How a nanobody reads an arginine-marked patch on a bacterial DUF1499 protein

The residue that gives this site its character is an arginine on a target loop, because several acidic side chains of the binder converge on it. The target is a DUF1499 domain-containing protein from bacteria, and the binder is a nanobody (VHH). These structures and binding outcomes were all computed, from models and predicted interface scores, and nothing here has been measured.

Target sequence: MKRLFLASLASLLTGCAGTRPATLGAHDGRLAPCPSTPNCVCSQGASADHHIEPLRYQGNPTDARERLLAALRAMRGARIITSEPAYVHAEFTSRLLRFVDDVEFLLTDEGLIHVRSASRIGRSDFGVNRKRIEAVRSAFEGG
Starting nanobody: EVQLVESGGGLVQAGGSLRLSCVASGITIEYDFMAWYRQPPGNERDWVATIVGTKIEYADSVKGRFTVSRDNAKNTLYLQMNSLEPEDTATYYCWDGFDDIWGQGTLVTVSS

The predicted pose of the binder on its target:
């Protein structure tokens, strides 16, 4: 009944969890800046309130990307949407509330993976996007 | 179907120690965003500690006395409580922050 029906309805409408924002992607080697709302963190050009450190890696970016993908696959609620040599986009969906956060990664040749994590729908649940990136960092560093 | 179940509470003398467990079922807690809260009798729920991945933060009132750890093989979050004080008397709750799931709580009573 309910889980399958809700998943089908959400897929059809995309409105219950919000729609994939037009800002997704890397543009001129950058991820989109965060809006003023407190439900976004990013590692590039952010004000202090939105700033989060990029992930760091040693070695070549191809191996780093594979390690990032493995970390994301190990995390609850993650679904990898886009996987390109320098860019990864994953959706994180809560099990009960069905809220979707868009998490984006931009790999550089300089040993950094820039990040952006943002909720599609404005909510009062501050800090979840920051906590999400820290969880990814832990999984990435543990692998 | 998703549950967090706390255990390990009880009566302990001041200065003593207890270890609380929070066993998760229906979700995997590895690298998860989780926290411990406590509710003293007749009072509101207070934050105790948060774990995200390997990073742990503590409330000032428990720092140095309480330790959070996670056993991924047992899908269990722990709270080791040392040097307990009567002010630590409360029902202790485990919380999953990504899905907003609460356990039912385990009572800790610290006697003088």
């Amino acid at each position: 009944m309910k889980r399958l029906f809700l998943a089908s309805l959400a897929s059809l409408l995309t409105g219950c969890a919000g729609t994939r924002p037009a800002t997704l992607g890397a543009h001129d080697g950058r991820l989109a800046p965060c809006p003023s709302t407190p439900n976004c963190v990013c590692s590039q050009g952010a004000s202090a309130d939105h700033h989060i450190e990029p992930l760091r890696y040693q070695g070549n970016p191809t191996d780093a990307r594979e390690r990032l993908l493995a970390a994301l696959r190990a995390m609850r609620g993650a679904r990898i949407i886009t996987s390109e040599p320098a860019y990864v986009h994953a959706e994180f969906t809560s099990r009960l509330l069905r809220f979707v956060d868009d998490v984006e990664f931009l790999l550089t040749d300089e040993g950094l993976i820039h990040v952006r994590s943002a909720s599609r729908i404005g909510r009062s649940d501050f800090g979840v996007n920051r906590k999400r990136i820290e969880a990814v960092r832990s999984a990435f560093e543990g692998g | 179907e998703v549950q967090l179940v706390e255990s390990g509470g009880g009566l302990v003398q001041a200065g003593g120690s207890l270890r609380l467990s929070c066993v998760a079922s229906g979700i995997t807690i590895e690298y998860d965003f989780m926290a411990w809260y406590r509710q003293p009798p007749g009072n509101e729920r207070d934050w105790v500690a948060t774990i995200v991945g390997t990073k742990i933060e503590y409330a000032d009132s428990v720092k140095g006395r309480f330790t959070v750890s996670r056993d991924n093989a047992k899908n269990t979050l722990y709270l080791q409580m040392n040097s307990l004080e009567p002010e630590d008397t409360a029902t202790y709750y485990c919380w999953d922050g990504f899905d907003d799931i609460w356990g039912q709580g385990t009572l800790v009573t610290v006697s003088s």

Numbering runs straight along each chain, so the nanobody positions are not Kabat or IMGT numbers. The arginine is the target's R76. In the starting model, the binder's D32 (CDR1), D96 and D99 (both CDR3) all formed salt bridges with it, and I27 packed against it. Next to it lay the target's R95 and L96. On the other side was a helical face with V128, K131, R132, E134, A135, S138 and A139, covered by the binder's Y31, F33, V52 and F98. The binder's K55 paired with the target's E134. Each design below changed the baseline, meaning the best design so far.

The first design was F98R. F98 sits in CDR3, where its ring packed on the target's V128, K131, R132 and A135. Probably, F98R left the binder holding the target far less tightly, according to the prediction. The model no longer settled on a trustworthy placement, so there were no new contacts to read. A likely reason is charge: the substitution put a positive side chain beside the target's K131 and R132. The baseline stayed as it was.

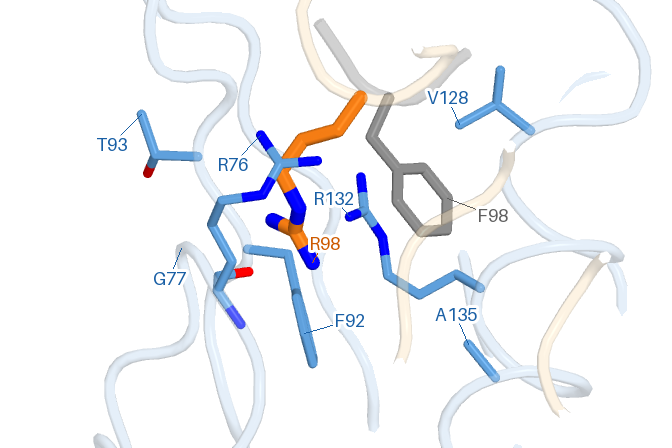
F98R in close-up, with the old side chain in gray, the new one in orange and target residues including V128, R132 and A135 in blue. Each close-up shows one of several predicted models, with close polar atoms joined by dashes; the discussion ignores those that don't recur across predictions.

Next came E30K/Y31F, both in CDR1. E30 had no steady contact with the target, while Y31 packed on the target's S138 and A139. For this binder, the pair was predicted to hinder binding severely. No dependable pose came back. Y31F kept the ring and removed only the hydroxyl, while E30K reversed a charge, and the two were not separated. The baseline was kept.

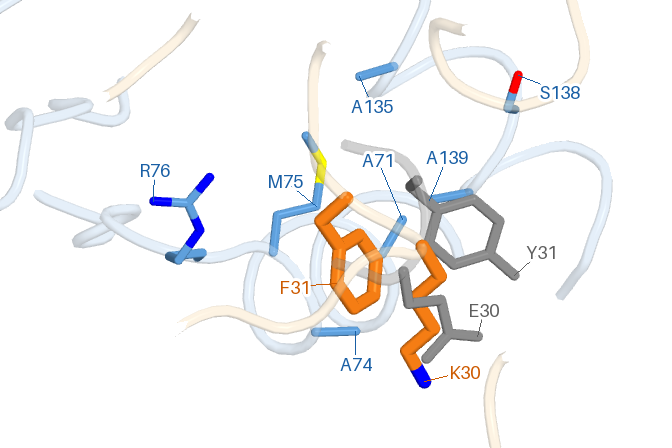
Close-up of Y31F and E30K near target residues including A135, S138 and A139.

I27L/D32V also fell in CDR1, on two residues that both met the target's R76: I27 by packing, D32 by a salt bridge. Here the pair lowered predicted binding by a wide margin, and the model gave no reliable interface. V32 has no charge to offer an arginine, which probably mattered, though I27L came along with it and its share is unknown. The baseline did not change.

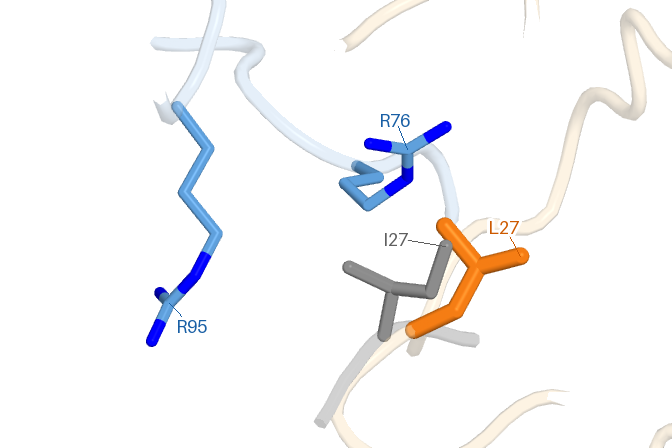
Close-up of I27L beside the target's R76 and R95.

F33H/F98H replaced two aromatic residues with histidine. F33, in CDR1, packed on the target's K131, and F98 covered V128, K131, R132 and A135. In the F33H/F98H variant, the predicted bond with the target was much weaker than in the baseline, and the pose could not be trusted. Histidine is aromatic but more polar than phenylalanine, so it was perhaps a poorer cover for the greasy parts of this surface. Which position weighed more cannot be told. The baseline stood.

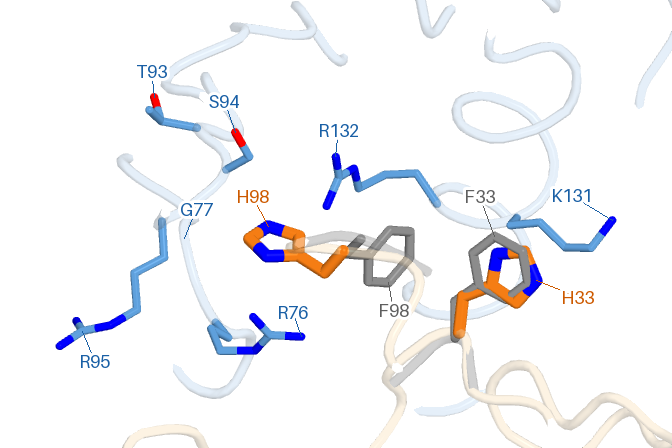
Close-up of F98H and F33H, with target residues including R76, R95, K131 and R132.

D99Q was a single substitution in CDR3. D99 formed a salt bridge with the target's R76, and its side chain also hydrogen-bonded to the backbone of R95 and packed on that residue. Judged against the baseline, the D99Q variant's predicted hold on the target was far looser, with no firm placement in the model. Glutamine is polar but neutral, so the likely loss was the charge that had faced R76. The baseline was unchanged.

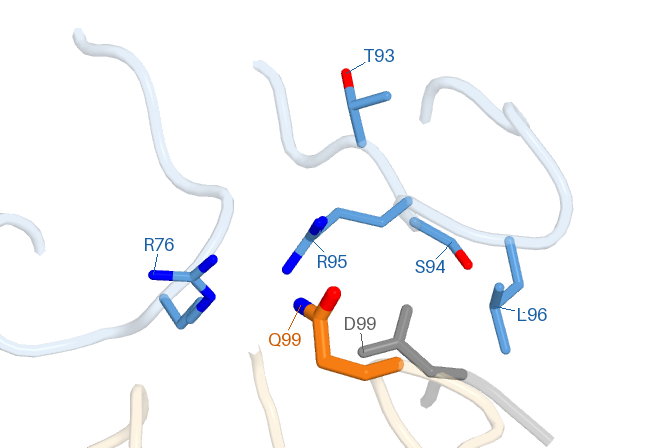
Close-up of D99Q, with target residues including R76, R95 and L96.

D32E/V52N paired a CDR1 acid with a CDR2 hydrophobic residue. D32 held the target's R76 through a salt bridge, and V52 packed on K131, E134 and A135. Carrying both substitutions, the binder was predicted to underperform the baseline badly, again without a pose worth reading. D32E kept the negative charge, so charge loss cannot be the explanation there. V52N put a polar group where a greasy one had packed, which may have contributed. The baseline remained.

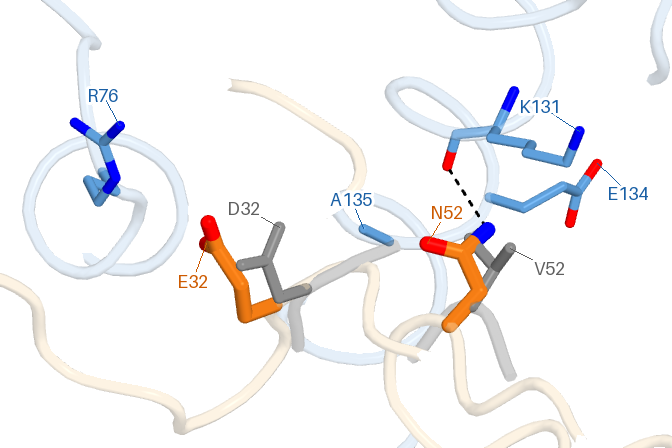
Close-up of V52N and D32E near the target's R76, K131, E134 and A135.

D99T returned to the CDR3 acid, with its salt bridge to the target's R76 and its side-chain hydrogen bond to the backbone of R95. Probably, D99T left the binder gripping the target far less tightly, as modelled, and the interface did not resolve with any confidence. Threonine, like glutamine, can hydrogen-bond but carries no charge, so the same inference applies. The baseline was retained.

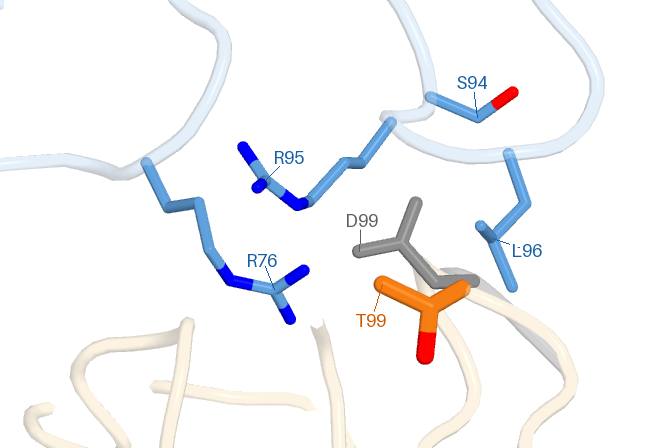
Close-up of D99T, with the target's R76, S94, R95 and L96.

T54Y/D99E joined a CDR2 substitution to another at the same CDR3 acid. T54 made a backbone hydrogen bond to the target's S138, and D99 had the R76 and R95 contacts just described. For this binder, the pair was predicted to help binding, and it became the new baseline. Y54 kept the backbone bond to S138. E99 kept the salt bridge with R76 and the hydrogen bond to the backbone of R95, and now packed on R76, S94 and R95. Glutamate has the same charge on a slightly longer side chain, which may explain the added packing. The gain belongs to the pair, since neither substitution was tried alone.

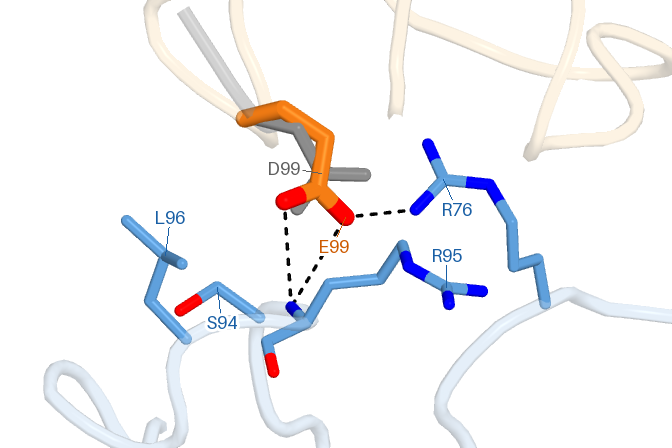
Close-up of D99E, with the target's R76, S94, R95 and L96.

Y31N tested the CDR1 tyrosine by itself, on the new baseline. Y31 still packed on the target's S138 and A139. Here Y31N lowered predicted binding by a wide margin, and the model lost its confident placement. Asparagine is small and polar and has no ring, so it probably could not cover the same surface. The baseline stayed put.

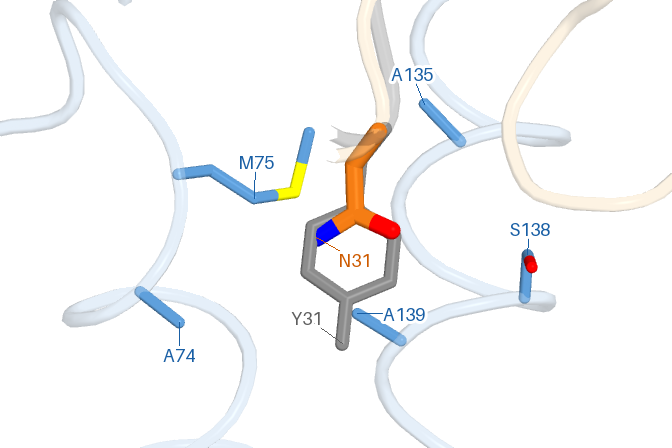
Close-up of Y31N, with target residues including A135, S138 and A139.

D96L/E99D changed two CDR3 acids at once. D96 made a salt bridge with the target's R76, while E99 bridged R76, bonded to the backbone of R95, and packed on R76, S94 and R95. In the D96L/E99D variant, the predicted bond with the target was far weaker than in the baseline. L96 had only a marginal contact with R76, D99 kept just its salt bridge there, and the backbone hydrogen bond from the binder's T28 to R76 disappeared. Leucine cannot pair with an arginine's charge, a plausible part of the loss, but the two substitutions were not separated. The baseline was kept.

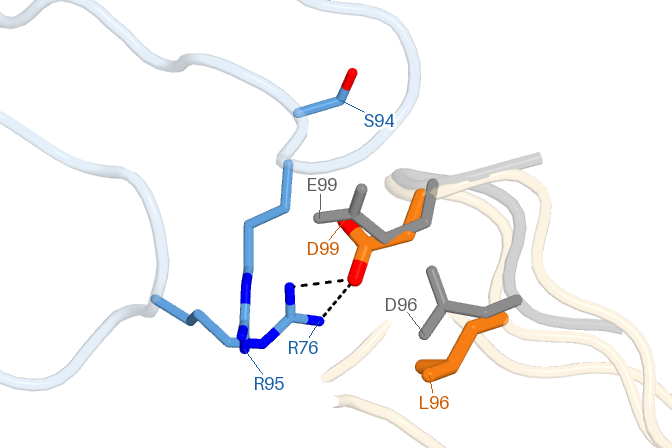
Close-up of E99D and D96L around the target's R76, S94 and R95.

F33W enlarged a CDR1 aromatic residue that packed on the target's K131. Judged against the baseline, the F33W variant's predicted hold on the target was firmer, and it became the new baseline. W33 packed on G127 and V128 as well as K131. The larger aromatic surface probably accounts for the wider reach, and as a single substitution it can take the credit for the predicted gain.

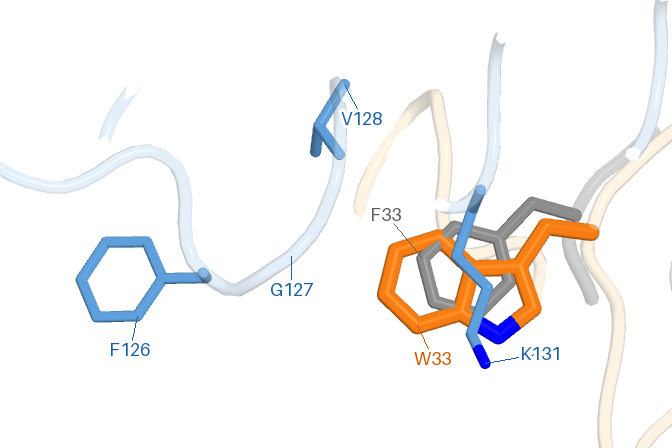
Close-up of F33W, with the target's F126, G127, V128 and K131.

I27L/Y31D went back to CDR1. In this baseline I27 packed on both R76 and R95 of the target, and Y31 on S138 and A139. With these two substitutions, the binder was predicted to underperform the baseline by a large margin, and no pose could be relied on. Aspartate swapped an aromatic ring for a small charged group, a likely handicap where Y31 had packed, though I27L may have added to it. The baseline held.

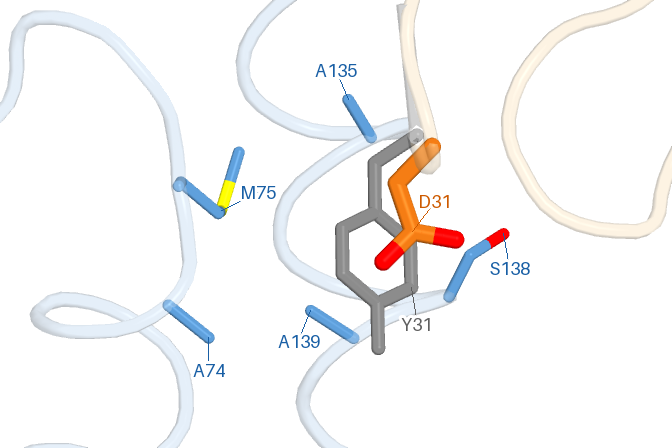
Close-up of Y31D, with target residues including A135, S138 and A139.

I27V/F98R combined a trimmed CDR1 side chain with the CDR3 arginine seen earlier. I27 packed on the target's R76 and R95, and F98 on V128, K131, R132 and A135. Probably, I27V/F98R left the binder attached much less tightly, by the model's estimate, and its placement was uncertain. F98R alone had fared just as poorly on the starting design, so the same charge clash is a fair inference, while I27V remains unjudged. The baseline did not move.

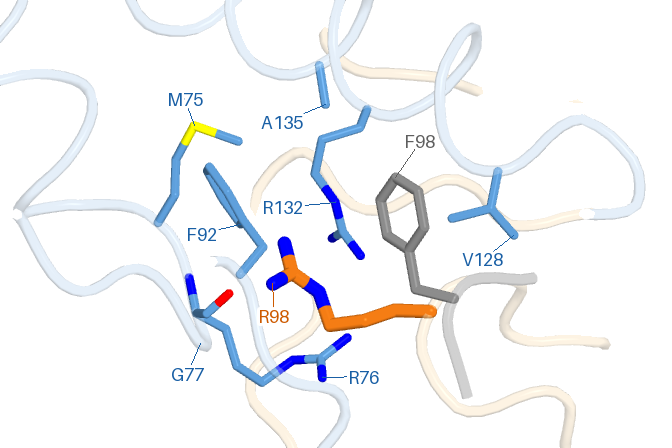
Close-up of F98R on the later baseline, with target residues including R76, V128, R132 and A135.

G53L/G97R filled in two glycines. G53, in CDR2, made only slight contact with the target's S138, and G97, in CDR3, was similarly marginal against V128. For this binder, the pair was predicted to hinder binding strongly, and the model offered no settled interface. Both glycines gained bulky side chains, so crowding is possible, but the contacts do not show which one mattered. The baseline was left alone.

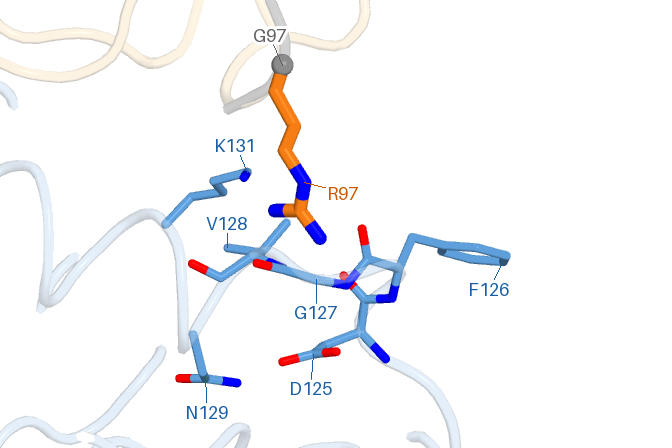
Close-up of G97R, with target residues including F126, G127, V128 and K131.

W33M/F98M replaced two aromatic residues with methionine. W33 packed on the target's G127, V128 and K131, and F98 on V128, K131, R132 and A135. Here the pair lowered predicted binding greatly, with no pose that could be believed. Methionine is hydrophobic but has no ring, which hints that greasiness alone was not enough, though the two positions changed together. The baseline was carried on.

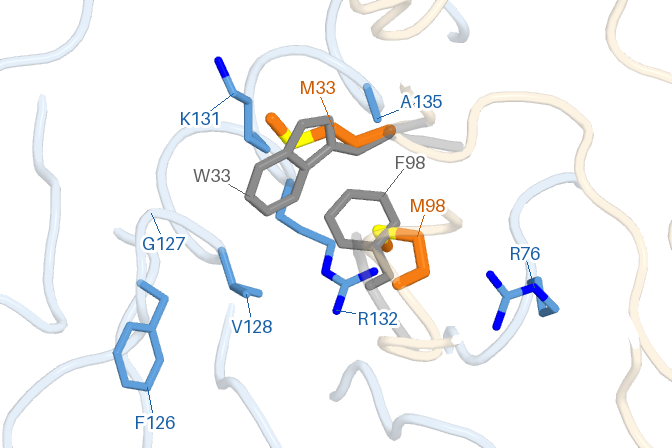
Close-up of F98M and W33M, with target residues including G127, V128, K131 and R132.

G26N/Y31A changed both ends of a short CDR1 stretch. G26 made a backbone hydrogen bond to the target's R95, and Y31 packed on S138 and A139. In the G26N/Y31A variant, the predicted bond with the target was far weaker than in the baseline, and the modelled interface was not dependable. Alanine removed nearly all of the tyrosine's packing surface, a likely contributor, while the effect of G26N is unresolved. The baseline stayed.

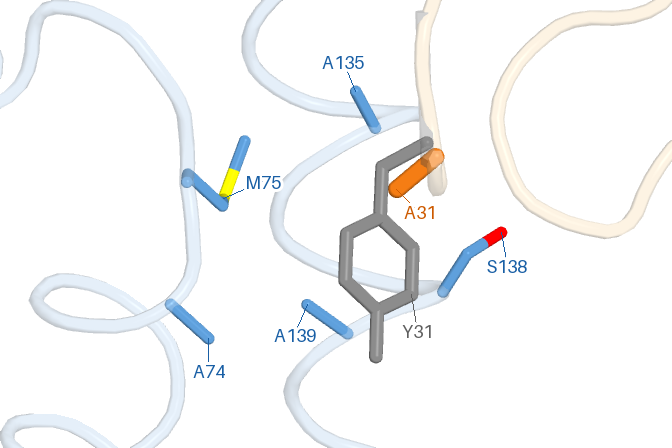
Close-up of Y31A, with target residues including A135, S138 and A139.

G26D/I101L touched CDR1 and the end of CDR3. G26 gave the backbone hydrogen bond to the target's R95, and I101 was only lightly in contact with L96. Judged against the baseline, the G26D/I101L variant's predicted hold on the target was firmer, and it became the new baseline. D26 kept the backbone bond, and L101 now packed on L96. That hydrophobic contact is the visible change, but the pair was not split, so the gain cannot be assigned to either.

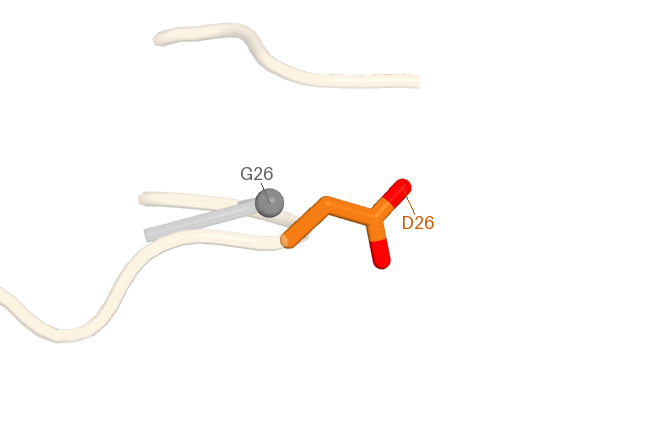
Close-up of G26D, with no target residue near enough to be drawn.

Y31W/F98W put tryptophan at two aromatic positions. Y31 packed on the target's S138 and A139, and F98 on V128, K131, R132 and A135. The binder carrying both was predicted to underperform the baseline by a wide margin. W31 kept its packing, but W98 reached only K131 and R132. The binder's V2 lost its packing on R95 and L96, and I27 lost its packing on R95, while E99 gained a salt bridge with R95. The bulkier W98 may have shifted the binder, though the pairing leaves that open. The baseline was not replaced.

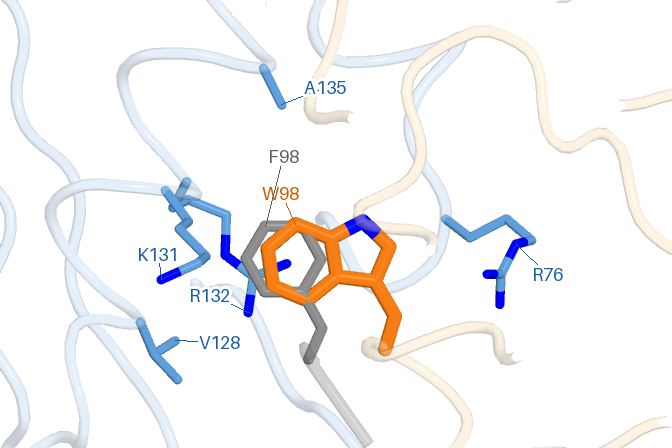
Close-up of F98W, with the target's R76, V128, K131, R132 and A135.

The best design overall was therefore the one carrying G26D, F33W, T54Y, D99E and I101L, predicted to bind far better than the starting nanobody.

Final nanobody: EVQLVESGGGLVQAGGSLRLSCVASDITIEYDWMAWYRQPPGNERDWVATIVGYKIEYADSVKGRFTVSRDNAKNTLYLQMNSLEPEDTATYYCWDGFEDLWGQGTLVTVSS

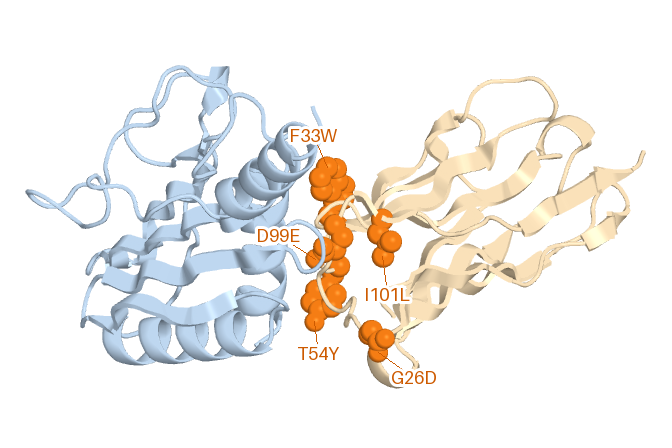
The whole final complex, target in pale blue and binder in pale orange, with the side chains that differ from the start shown as orange spheres.

What the predictions favor is a binder that surrounds the target's R76 with acids and covers the neighboring helix with aromatic and hydrophobic side chains. At position 99, a negative charge looks essential: both neutral substitutions were predicted to be far worse. Glutamate appeared in the better design, though alongside T54Y, so its edge over aspartate is not proven. D96 and D32 also bridge R76 and are best kept acidic, with the caution that every test of them was a paired one.

Position 98 favors phenylalanine. Arginine was predicted to be far worse even alone, and histidine, methionine and tryptophan did no better in pairs. Position 33 wants a large aromatic residue, and tryptophan improved the prediction by itself. At position 31, tyrosine is the safe choice: asparagine alone was predicted to be far worse, and every other replacement came in a pair that fared badly. V52 packs on the same helix and is best left hydrophobic, on the evidence of one paired test.

Around the edges, Y54 and L101 suit the spots facing the target's S138 and L96, and D26 was tolerated while its backbone still bonded to R95, all within paired changes. I27 is best left alone, since each substitution there came in a losing pair, and so are G53 and G97, which were tested only together. Above all, the predictions advise against putting positive charge at position 98, beside K131 and R132, and against giving up the negative charge that faces R76.